Target, a HigA family addiction module antidote protein from Betaproteobacteria: MDTRVPSAAAHALPPEPPAGVPLRLPVHPGRFLERQFLQPLGISQTRAAALLGVSRRRVNELVMGHRAMSPDTALRCAIAFGTTVTFWLHLQVQWDAWQAWRALRGQVRAGQPLPPVVVAGASGPSQAAARRLRRRAAAAPHTAA

Starting antibody Fv: VH: QVQLQESGPGLVKPSETLSLTCTVSGFSISRAHIHWVRQAPGKGLEWLGVINWLGITGYNTPFTSRLTISVDTSKNQFSLKLSSVTAADTAVYYCARYPQMAFDHWGQGTLVTVSS VL: EIVLTQSPDFQSVTPKEKVTITCRASQSVNTNLHWYQQKPDQSPKLLIKHASTLQSGIPSRFSGSGSGTDFTLTINSLEAEDAATYYCQQSFILLLTFGQGTKLEIK

Backbone model:
């Protein structure tokens, strides 16, 4: 059912994501690596693994979009291909932000209320623990496809 | 200190192979990415291709069948060969280095004229 | 391929005026756009890298802005020596491309 008729949770979300979140599905940084570097340069996944000093499995998972472009991998790519490290990290940030927005919209469509904004300053220990848990959970998508 | 210098014949006959050398100094080529860019008289800049220190190349689509870029690390030299040239290949040819994804140093350029 | 379209192609300008040159990319390049100046019979010279970072040794009257598809090079108070052709270049996709150029002349 399309929930375009407002519910309390739907009123909490803006119609477009906050600035900095891509409006459309971004390219996963590993897929970008394959399309824009490996393929044009004629580099196999085996040779890419050798160039980056990582396992073939790590390269395969990265190019299939199943593994995040970690800072370590981003640095190795920057060295191997003559980019900046922030080139790769920015692609990963865009991917992560879009996935987080999609997940939040999914929670709202499933009828889960948007959590209230926690006021900056004195937070109880349980709220601080919850923020650390959410931060850890958000970091997990960096290693997931 | 960083220097790139293109050299080669200034005149090439149609259908022959244009051959240029880029000699570099003042930086280590062991991690370098060298690009070739050309500019027809009165026209804009056209990217031709790239080579890294391992000899891995990438070429712009129109040139994939005619262009060969190579490196001789013992001489600090990069080479460009463009086969089957026509008058449309008349241009100033530049080599440039590409640290951090921008062309911070360019050679002086060498004019190659394709003429009978 | 990412096409970069500059505007204007040509501009005759008076010294001390503010000059604005735009570059539009056919798809997003994030901030991977760079600006070069080329004077007659000279090699291109890097002015601005990564959309807005001034290259060492370039006068502060030059500035760059933009991200995504729309980028601007600004010369705040034009000097006679700034008469040149200006090119944008994207480095987001390996098949690197340049804009067609914008020629500035002094009135």
């Amino acid at each position: 059912m399309d929930t375009r008729v407002p519910s309390a949770a739907a009123h909490a979300l803006p119609p477009e994501p906050p600035a900095g979140v891509p409006l459309r599905l971004p390219v996963h940084p590993g897929r970008f690596l394959e399309r824009q570097f490996l393929q044009p340069l004629g580099i196999s996944q085996t040779r890419a693994a050798a160039l980056l000093g990582v396992s073939r499995r790590r390269v395969n998972e990265l190019v299939m979009g199943h593994r995040a472009m970690s800072p370590d991998t981003a640095l190795r790519c920057a060295i191997a291909f003559g980019t900046t490290v922030t080139f790769w990290l920015h692609l990963q940030v865009q991917w992560d932000a879009w996935q987080a927005w999609r997940a939040l919209r999914g929670q709202v469509r499933a009828g889960q209320p948007l959590p209230p904004v926690v006021v900056a300053g004195a937070s109880g220990p349980s709220q601080a623990a919850a923020r650390r848990l959410r931060r850890r959970a958000a970091a997990a998508p960096h290693t997931a496809a | 200190q960083v220097q790139l210098q293109e050299s080669g014949p200034g005149l090439v006959k149609p259908s022959e192979t244009l051959s240029l050398t880029c000699t570099v100094s003042g930086f280590s080529i062991s991690r370098a990415h060298i690009h070739w860019v050309r500019q027809a008289p009165g026209k804009g800049l056209e990217w031709l291709g790239v080579i890294n220190w391992l000899g891995i190349t990438g070429y712009n689509t129109p040139f994939t069948s005619r262009l060969t870029i190579s490196v001789d690390t013992s001489k600090n030299q990069f080479s460009l060969k463009l086969s089957s040239v026509t008058a449309a290949d008349t241009a100033v040819y530049y080599c440039a280095r590409y640290p951090q994804m921008a062309f911070d140093h360019w050679g002086q350029g060498t004019l190659v004229t394709v003429s009978s | 391929e990412i096409v970069l379209t500059q505007s204007p192609d040509f501009q005759s300008v008076t010294p001390k005026e503010k000059v604005t040159i735009t570059c539009r990319a056919s798809q997003s390049v994030n901030t991977n756009l760079h600006w070069y100046q080329q004077k007659p019979d000279q090699s291109p010279k890097l002015l601005i890298k990564h959309a807005s970072t001034l290259q060492s040794g370039i006068p502060s009257r030059f500035s760059g802005s933009g991200s995504g598809t729309d980028f601007t090079l600004t010369i705040n108070s034009l000097e006679a020596e700034d008469a040149a052709t200006y090119y944008c270049q994207q480095s987001f996709i390996l098949l690197l491309t340049f804009g067609q150029g914008t020629k500035l002349e002094i009135k």

The site is largely helical and hydrophobic. Target Phe32, Phe87 and Leu91 form one patch and Leu41, Ile43 and Leu51 another, while a loop from Gly82 to Thr84 offers polar groups. Binder residues carry the prefix HC (heavy chain) or LC (light chain), and unprefixed residues belong to the target. Numbering is sequential along each chain.

All structures and binding effects described here are computed, and none has been measured. Each candidate is built on and compared with the template, meaning the best design up to that point.

## Candidate 1

The binder bearing LC N30H and LC L94E is predicted to fall far short of the starting template. In the template, LC Asn30 rests on His90 and hydrogen-bonds to Gln94, while LC Leu94 lies against Pro40 and Leu41. The candidate cannot be placed reliably, so its contacts are unknown. A carboxylate facing those two nonpolar residues is a plausible cost.

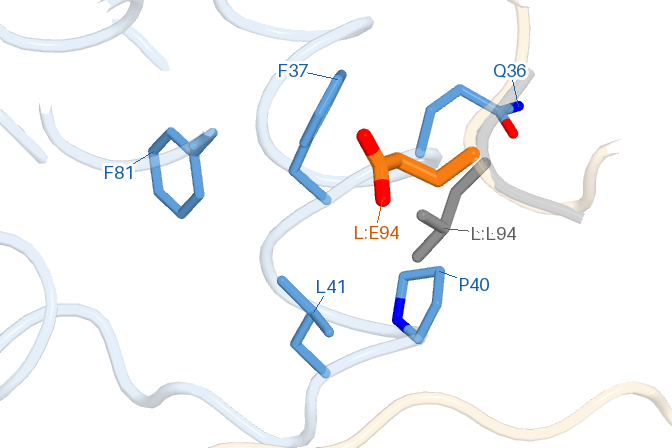
LC L94E, overlaid on the template's pose near Pro40 and Leu41, with the old side chain gray, the new one orange and target residues blue. In every panel, a dashed line is a polar contact in that particular model; a bond that most other predictions lack is treated as absent in the text.

## Candidate 2

Binding is modelled for HC I56Y and LC H50A, which together hurt it. HC Ile56 covers Leu41, Ile43 and Leu51. The tyrosine keeps Ile43 and hydrogen-bonds to Arg47 but leaves both leucines, and LC Ala50 loses the histidine's light touch on Thr84. The new polar contact apparently does not repay the lost packing, and the template stands.

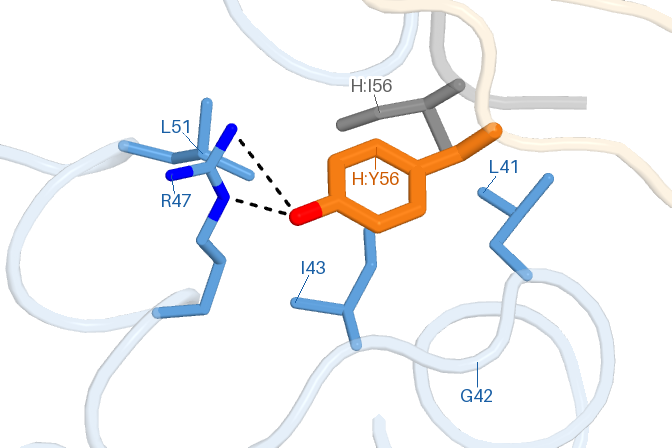
HC I56Y with target Leu41, Ile43, Arg47 and Leu51.

## Candidate 3

Following HC H33I and LC F92W, the complex is predicted to be far less stable, and no dependable pose emerges. HC His33 sits against Phe81 and Gly82 and hydrogen-bonds to the Gly82 backbone, which an isoleucine side chain cannot do. LC Phe92 nestles among Phe32, Phe87 and Leu91, where tryptophan may fit poorly. Either substitution could be responsible, and neither is kept.

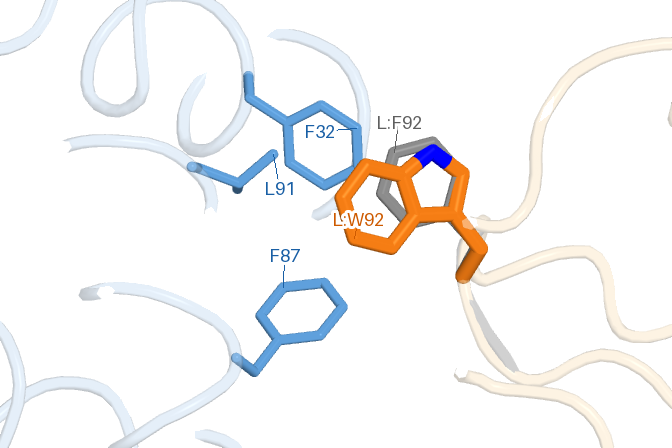
LC F92W, overlaid on the template's pose, with target Phe32, Phe87 and Leu91.

## Candidate 4

Predicted affinity for LC N32S with LC F92V is severely compromised. Both original residues contact Phe87, and both replacements are smaller. The candidate's placement is uncertain, but valine probably cannot span the hydrophobic patch as a phenyl ring does. The template is unchanged.

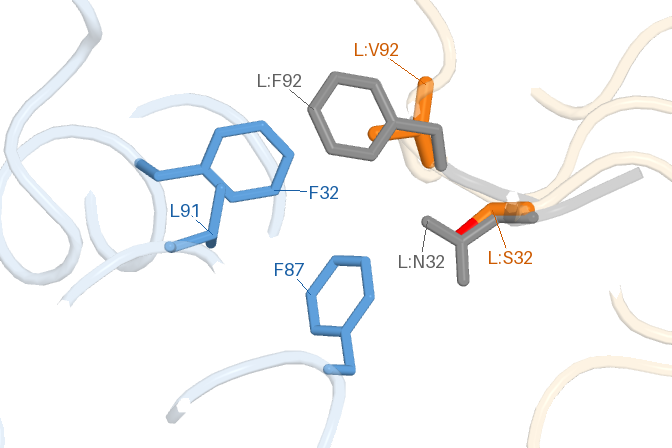
LC F92V and LC N32S with target Phe32, Phe87 and Leu91.

## Candidate 5

Incorporating HC Q100G and LC F92R is expected to reduce affinity. HC Gln100 lies against Thr84, whereas glycine only grazes that loop. LC Arg92 keeps Phe32 but loses Phe87 and Leu91, and brings a charge to a nonpolar surface. HC His33 gains a hydrogen bond to the Ala80 backbone, seemingly too little to offset the thinner packing. The pair is dropped.

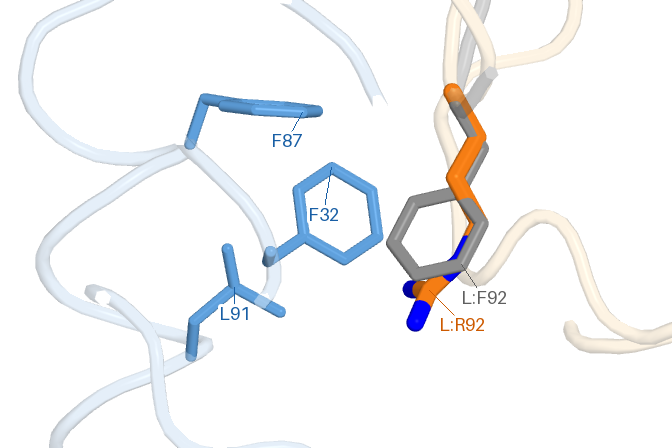
LC F92R with target Phe32, Phe87 and Leu91.

## Candidate 6

Adding HC G55D and HC Q100E to the binder should make binding tighter, and this candidate becomes the template. The contacts do not explain the gain. HC position 55, in CDR-H2, has no lasting target contact before or after, and HC Glu100 rests on Thr84 as the glutamine does. Added negative charge may suit this arginine-rich target, though that is conjecture.

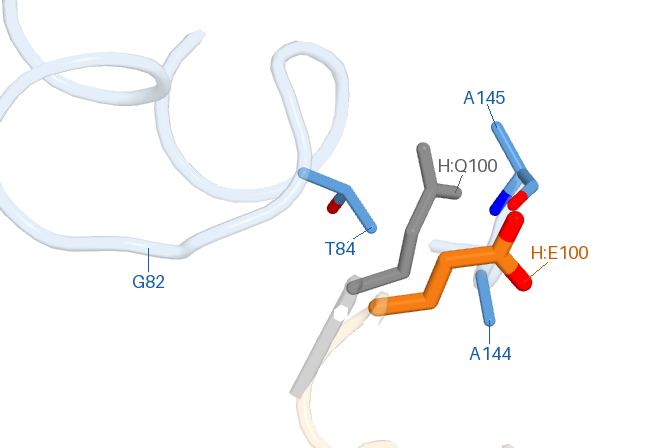
HC Q100E with target Gly82, Thr84, Ala144 and Ala145.

## Candidate 7

The binder bearing HC L54Y and LC F92N is predicted to underperform the template by a wide margin and is set aside. It has no trustworthy pose. In the template, HC Leu54 only brushes Arg47 and Leu51, while LC Phe92 is well engaged with its hydrophobic patch. Exchanging that ring for a small polar amide is the likelier cause.

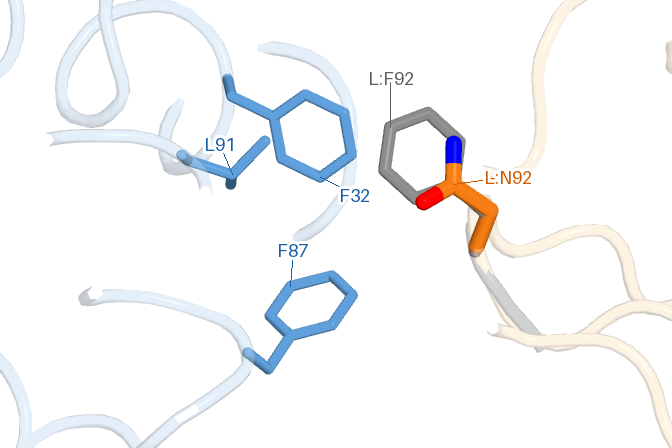
LC F92N, overlaid on the template's pose, with target Phe32, Phe87 and Leu91.

## Candidate 8

Binding is computed for the reversion HC E100Q with LC F92G, a pairing that hurts it badly. HC position 100 keeps its contact with Thr84. LC Gly92, lacking a side chain, scarcely reaches Phe32 and Phe87 and loses Leu91, and the hydrogen bond from LC Asn30 to Gln94 also disappears. The vacated patch probably accounts for much of the loss, although the reversion may contribute. The template stands.

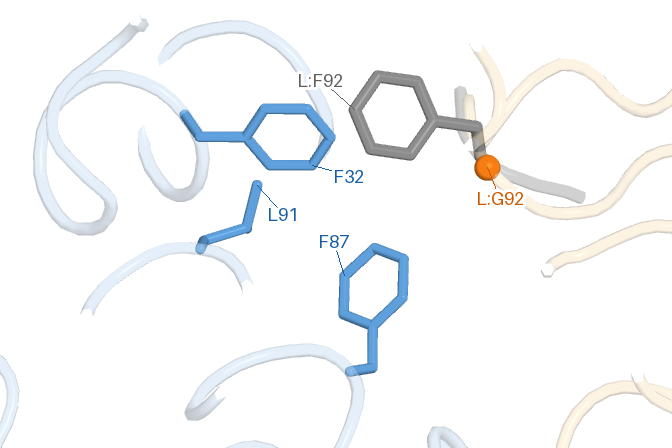
LC F92G with target Phe32, Phe87 and Leu91.

## Candidate 9

Following HC L54Y and HC Y98Q, the modelled complex is less stable, so neither is kept. HC Tyr54 turns the leucine's glancing contacts with Arg47 and Leu51 into firm ones and adds a backbone hydrogen bond with Arg47. HC position 98 skims Gly82 either way. Elsewhere, HC Met101 gains a backbone hydrogen bond with Gly82 and LC His50 settles on Thr84, while LC Asn30 loses its bond to Gln94.

These changes are mostly gains and do not readily explain the result. The ring of HC Tyr98 may help support CDR-H3.

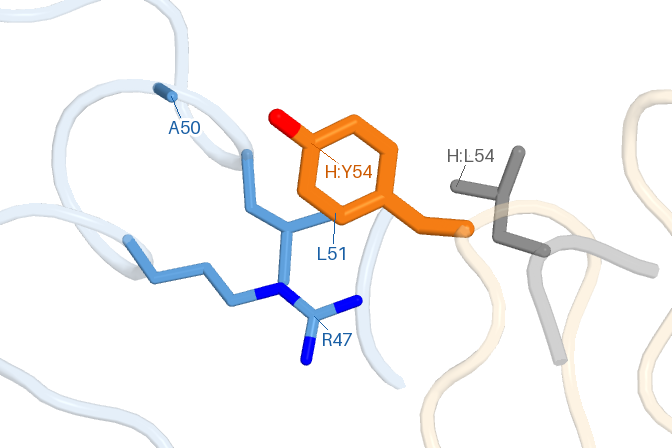
HC L54Y with target Arg47, Ala50 and Leu51.

## Candidate 10

For HC Y98L with LC S91N, computed affinity is heavily compromised, and the template stays. The original residues have only marginal contacts, HC Tyr98 with Gly82 and LC Ser91 with Phe87, yet the candidate finds no reliable binding position. Lost contacts explain little here. One or both residues may instead shape the CDR3 loops.

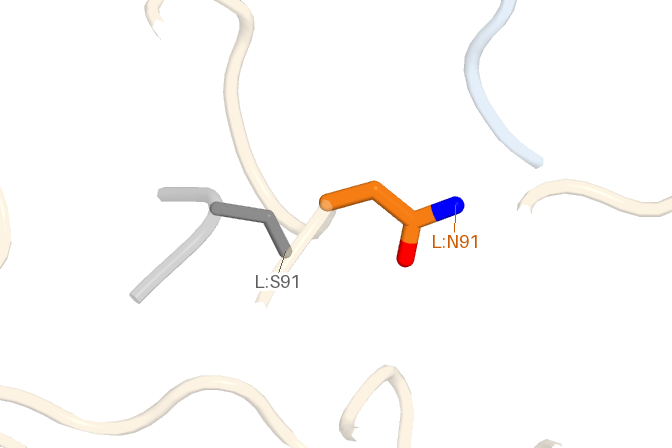
LC S91N, with no target residue near enough to be drawn.

## Candidate 11

Incorporating HC G58K and LC S91W is predicted to reduce affinity sharply. HC Gly58 lies just within reach of Pro40 and Leu41, as LC Ser91 does of Phe87. Both substitutions put a large side chain in place of a very small residue, so crowding is plausible, though the pose is too uncertain to show it. Neither carries forward.

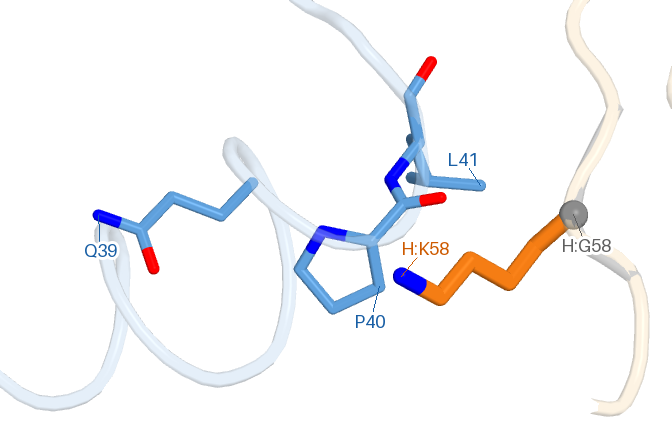
HC G58K, overlaid on the template's pose, with target Gln39, Pro40 and Leu41.

## Candidate 12

Adding HC I56V and LC N30F should make binding weaker, leaving the template in place. HC Ile56 contacts Leu41 and Leu51 in this template, whereas the shorter valine contacts Leu41 and Ile43. LC Phe30 lies against His90 and Gln94 but gives up the asparagine's hydrogen bond to Gln94. HC Leu54 gains a backbone hydrogen bond with Arg47. Losing Leu51 may be the cost, but this comparison cannot separate the substitutions.

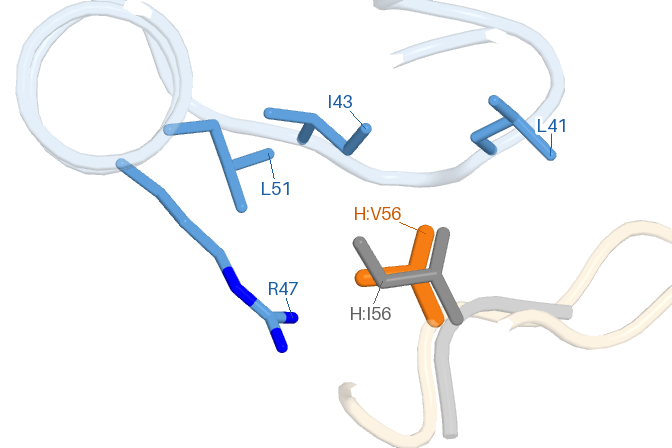
HC I56V with target Leu41, Ile43, Arg47 and Leu51.

## Candidate 13

The binder bearing HC T57K and LC V29I is predicted to outperform the template and replaces it. HC Lys57 lightly touches Pro40 and Leu41, where threonine grazes only Leu41. LC position 29 has no persistent target contact in either form. Elsewhere, LC Leu94 gains packing against Pro40. With so little direct change, the benefit may come from subtly better seating of the loops.

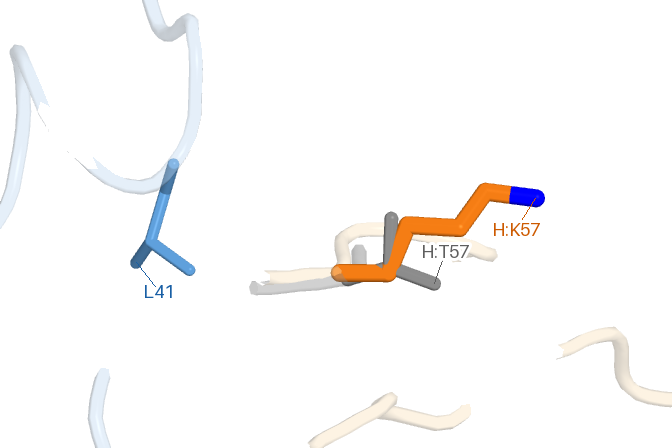
HC T57K with target Leu41.

## Candidate 14

Binding is evaluated for HC W53L and HC I56M, which are predicted to hurt it. HC Leu53 loses the tryptophan's faint contacts with Ile79 and Ala80. HC Met56 lies on Phe81, leaving the isoleucine's partners Leu41, Ile43 and Leu51. LC Asn30 also loses the hydrogen bond it makes to His90 in this template. Both replacements are hydrophobic, which suggests that shape also matters in CDR-H2. Neither is kept.

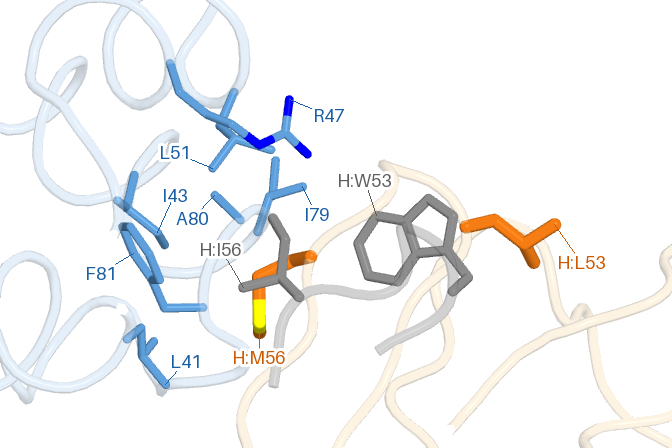
HC I56M and HC W53L with target Leu41, Ile43, Leu51, Ile79, Ala80 and Phe81.

## Candidate 15

Following HC P99K and LC N30F, the complex is computed to be more stable, and the candidate becomes the template. HC Pro99 makes no lasting contact and the lysine merely grazes Gly82, but HC Glu100 and HC Met101 both gain backbone-to-backbone hydrogen bonds with Gly82. Removing proline's constraint may let CDR-H3 align with the target loop.

LC Phe30 trades the hydrogen bond to His90 for packing across His90 and Gln94, and LC Leu94 loses Pro40. Because LC N30F also appears in candidate 12, where predicted binding falls, the accompanying substitution or the template seems to decide the outcome.

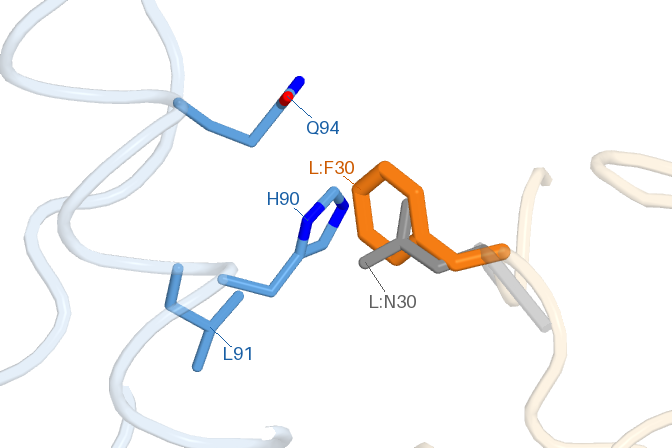
LC N30F with target His90, Leu91 and Gln94.

## Candidate 16

Expected affinity for HC Y98M with LC N32D is greatly compromised, and the pair is dropped. In the template, HC Tyr98 brushes Phe81 and Gly82, and LC Asn32 sits against Phe87. The candidate yields no credible pose. A charge beside the Phe87 ring could be costly, as could losing any support the tyrosine gives CDR-H3.

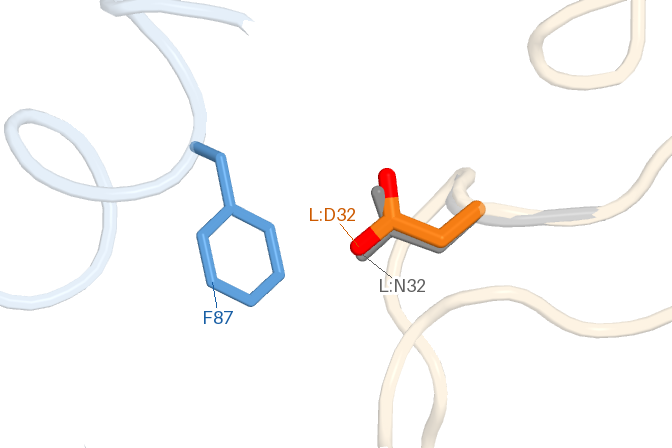
LC N32D, overlaid on the template's pose, with target Phe87.

## The resulting design

Candidate 15 is the best design overall, with a confidently modelled interface and predicted binding far better than the start. It carries HC G55D, HC T57K, HC P99K, HC Q100E, LC V29I and LC N30F.

Final sequence: VH: QVQLQESGPGLVKPSETLSLTCTVSGFSISRAHIHWVRQAPGKGLEWLGVINWLDIKGYNTPFTSRLTISVDTSKNQFSLKLSSVTAADTAVYYCARYKEMAFDHWGQGTLVTVSS VL: EIVLTQSPDFQSVTPKEKVTITCRASQSIFTNLHWYQQKPDQSPKLLIKHASTLQSGIPSRFSGSGSGTDFTLTINSLEAEDAATYYCQQSFILLLTFGQGTKLEIK

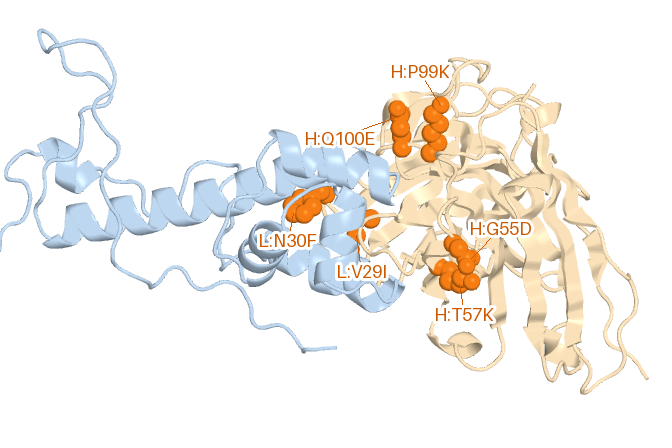
The whole final complex, with the target pale blue, the binder pale orange and side chains that differ from the start as orange spheres.

## What the predictions favor

Every candidate changes two residues, so preferences at single positions are inferences. The predictions favor keeping two hydrophobic anchors: LC Phe92 against Phe32, Phe87 and Leu91, and HC Ile56 against Leu41, Ile43 and Leu51. Nonpolar side chains extend this surface, with LC Ile93 on Phe32 and Gln36, LC Leu94 on Phe37 and Leu41, and HC Met101 on Thr83 and Phe87. Neutral LC Asn32 also meets Phe87, and an aromatic ring is accommodated at LC position 30, beside His90 and Gln94.

At the target loop, the predictions favor hydrogen bonds to the Gly82 backbone, from HC His33 and from the main chain of HC Glu100 and HC Met101. The favored charged substitutions, at HC positions 55, 57, 99 and 100, all leave the anchors intact.

The predictions argue against replacing either anchor, even with another hydrophobic residue. They also disfavor candidates with acidic side chains at LC positions 32 or 94, added bulk at LC Ser91, HC Leu54 or HC Gly58, or loss of the HC Tyr98 ring, even though those last four residues have little direct contact with the target.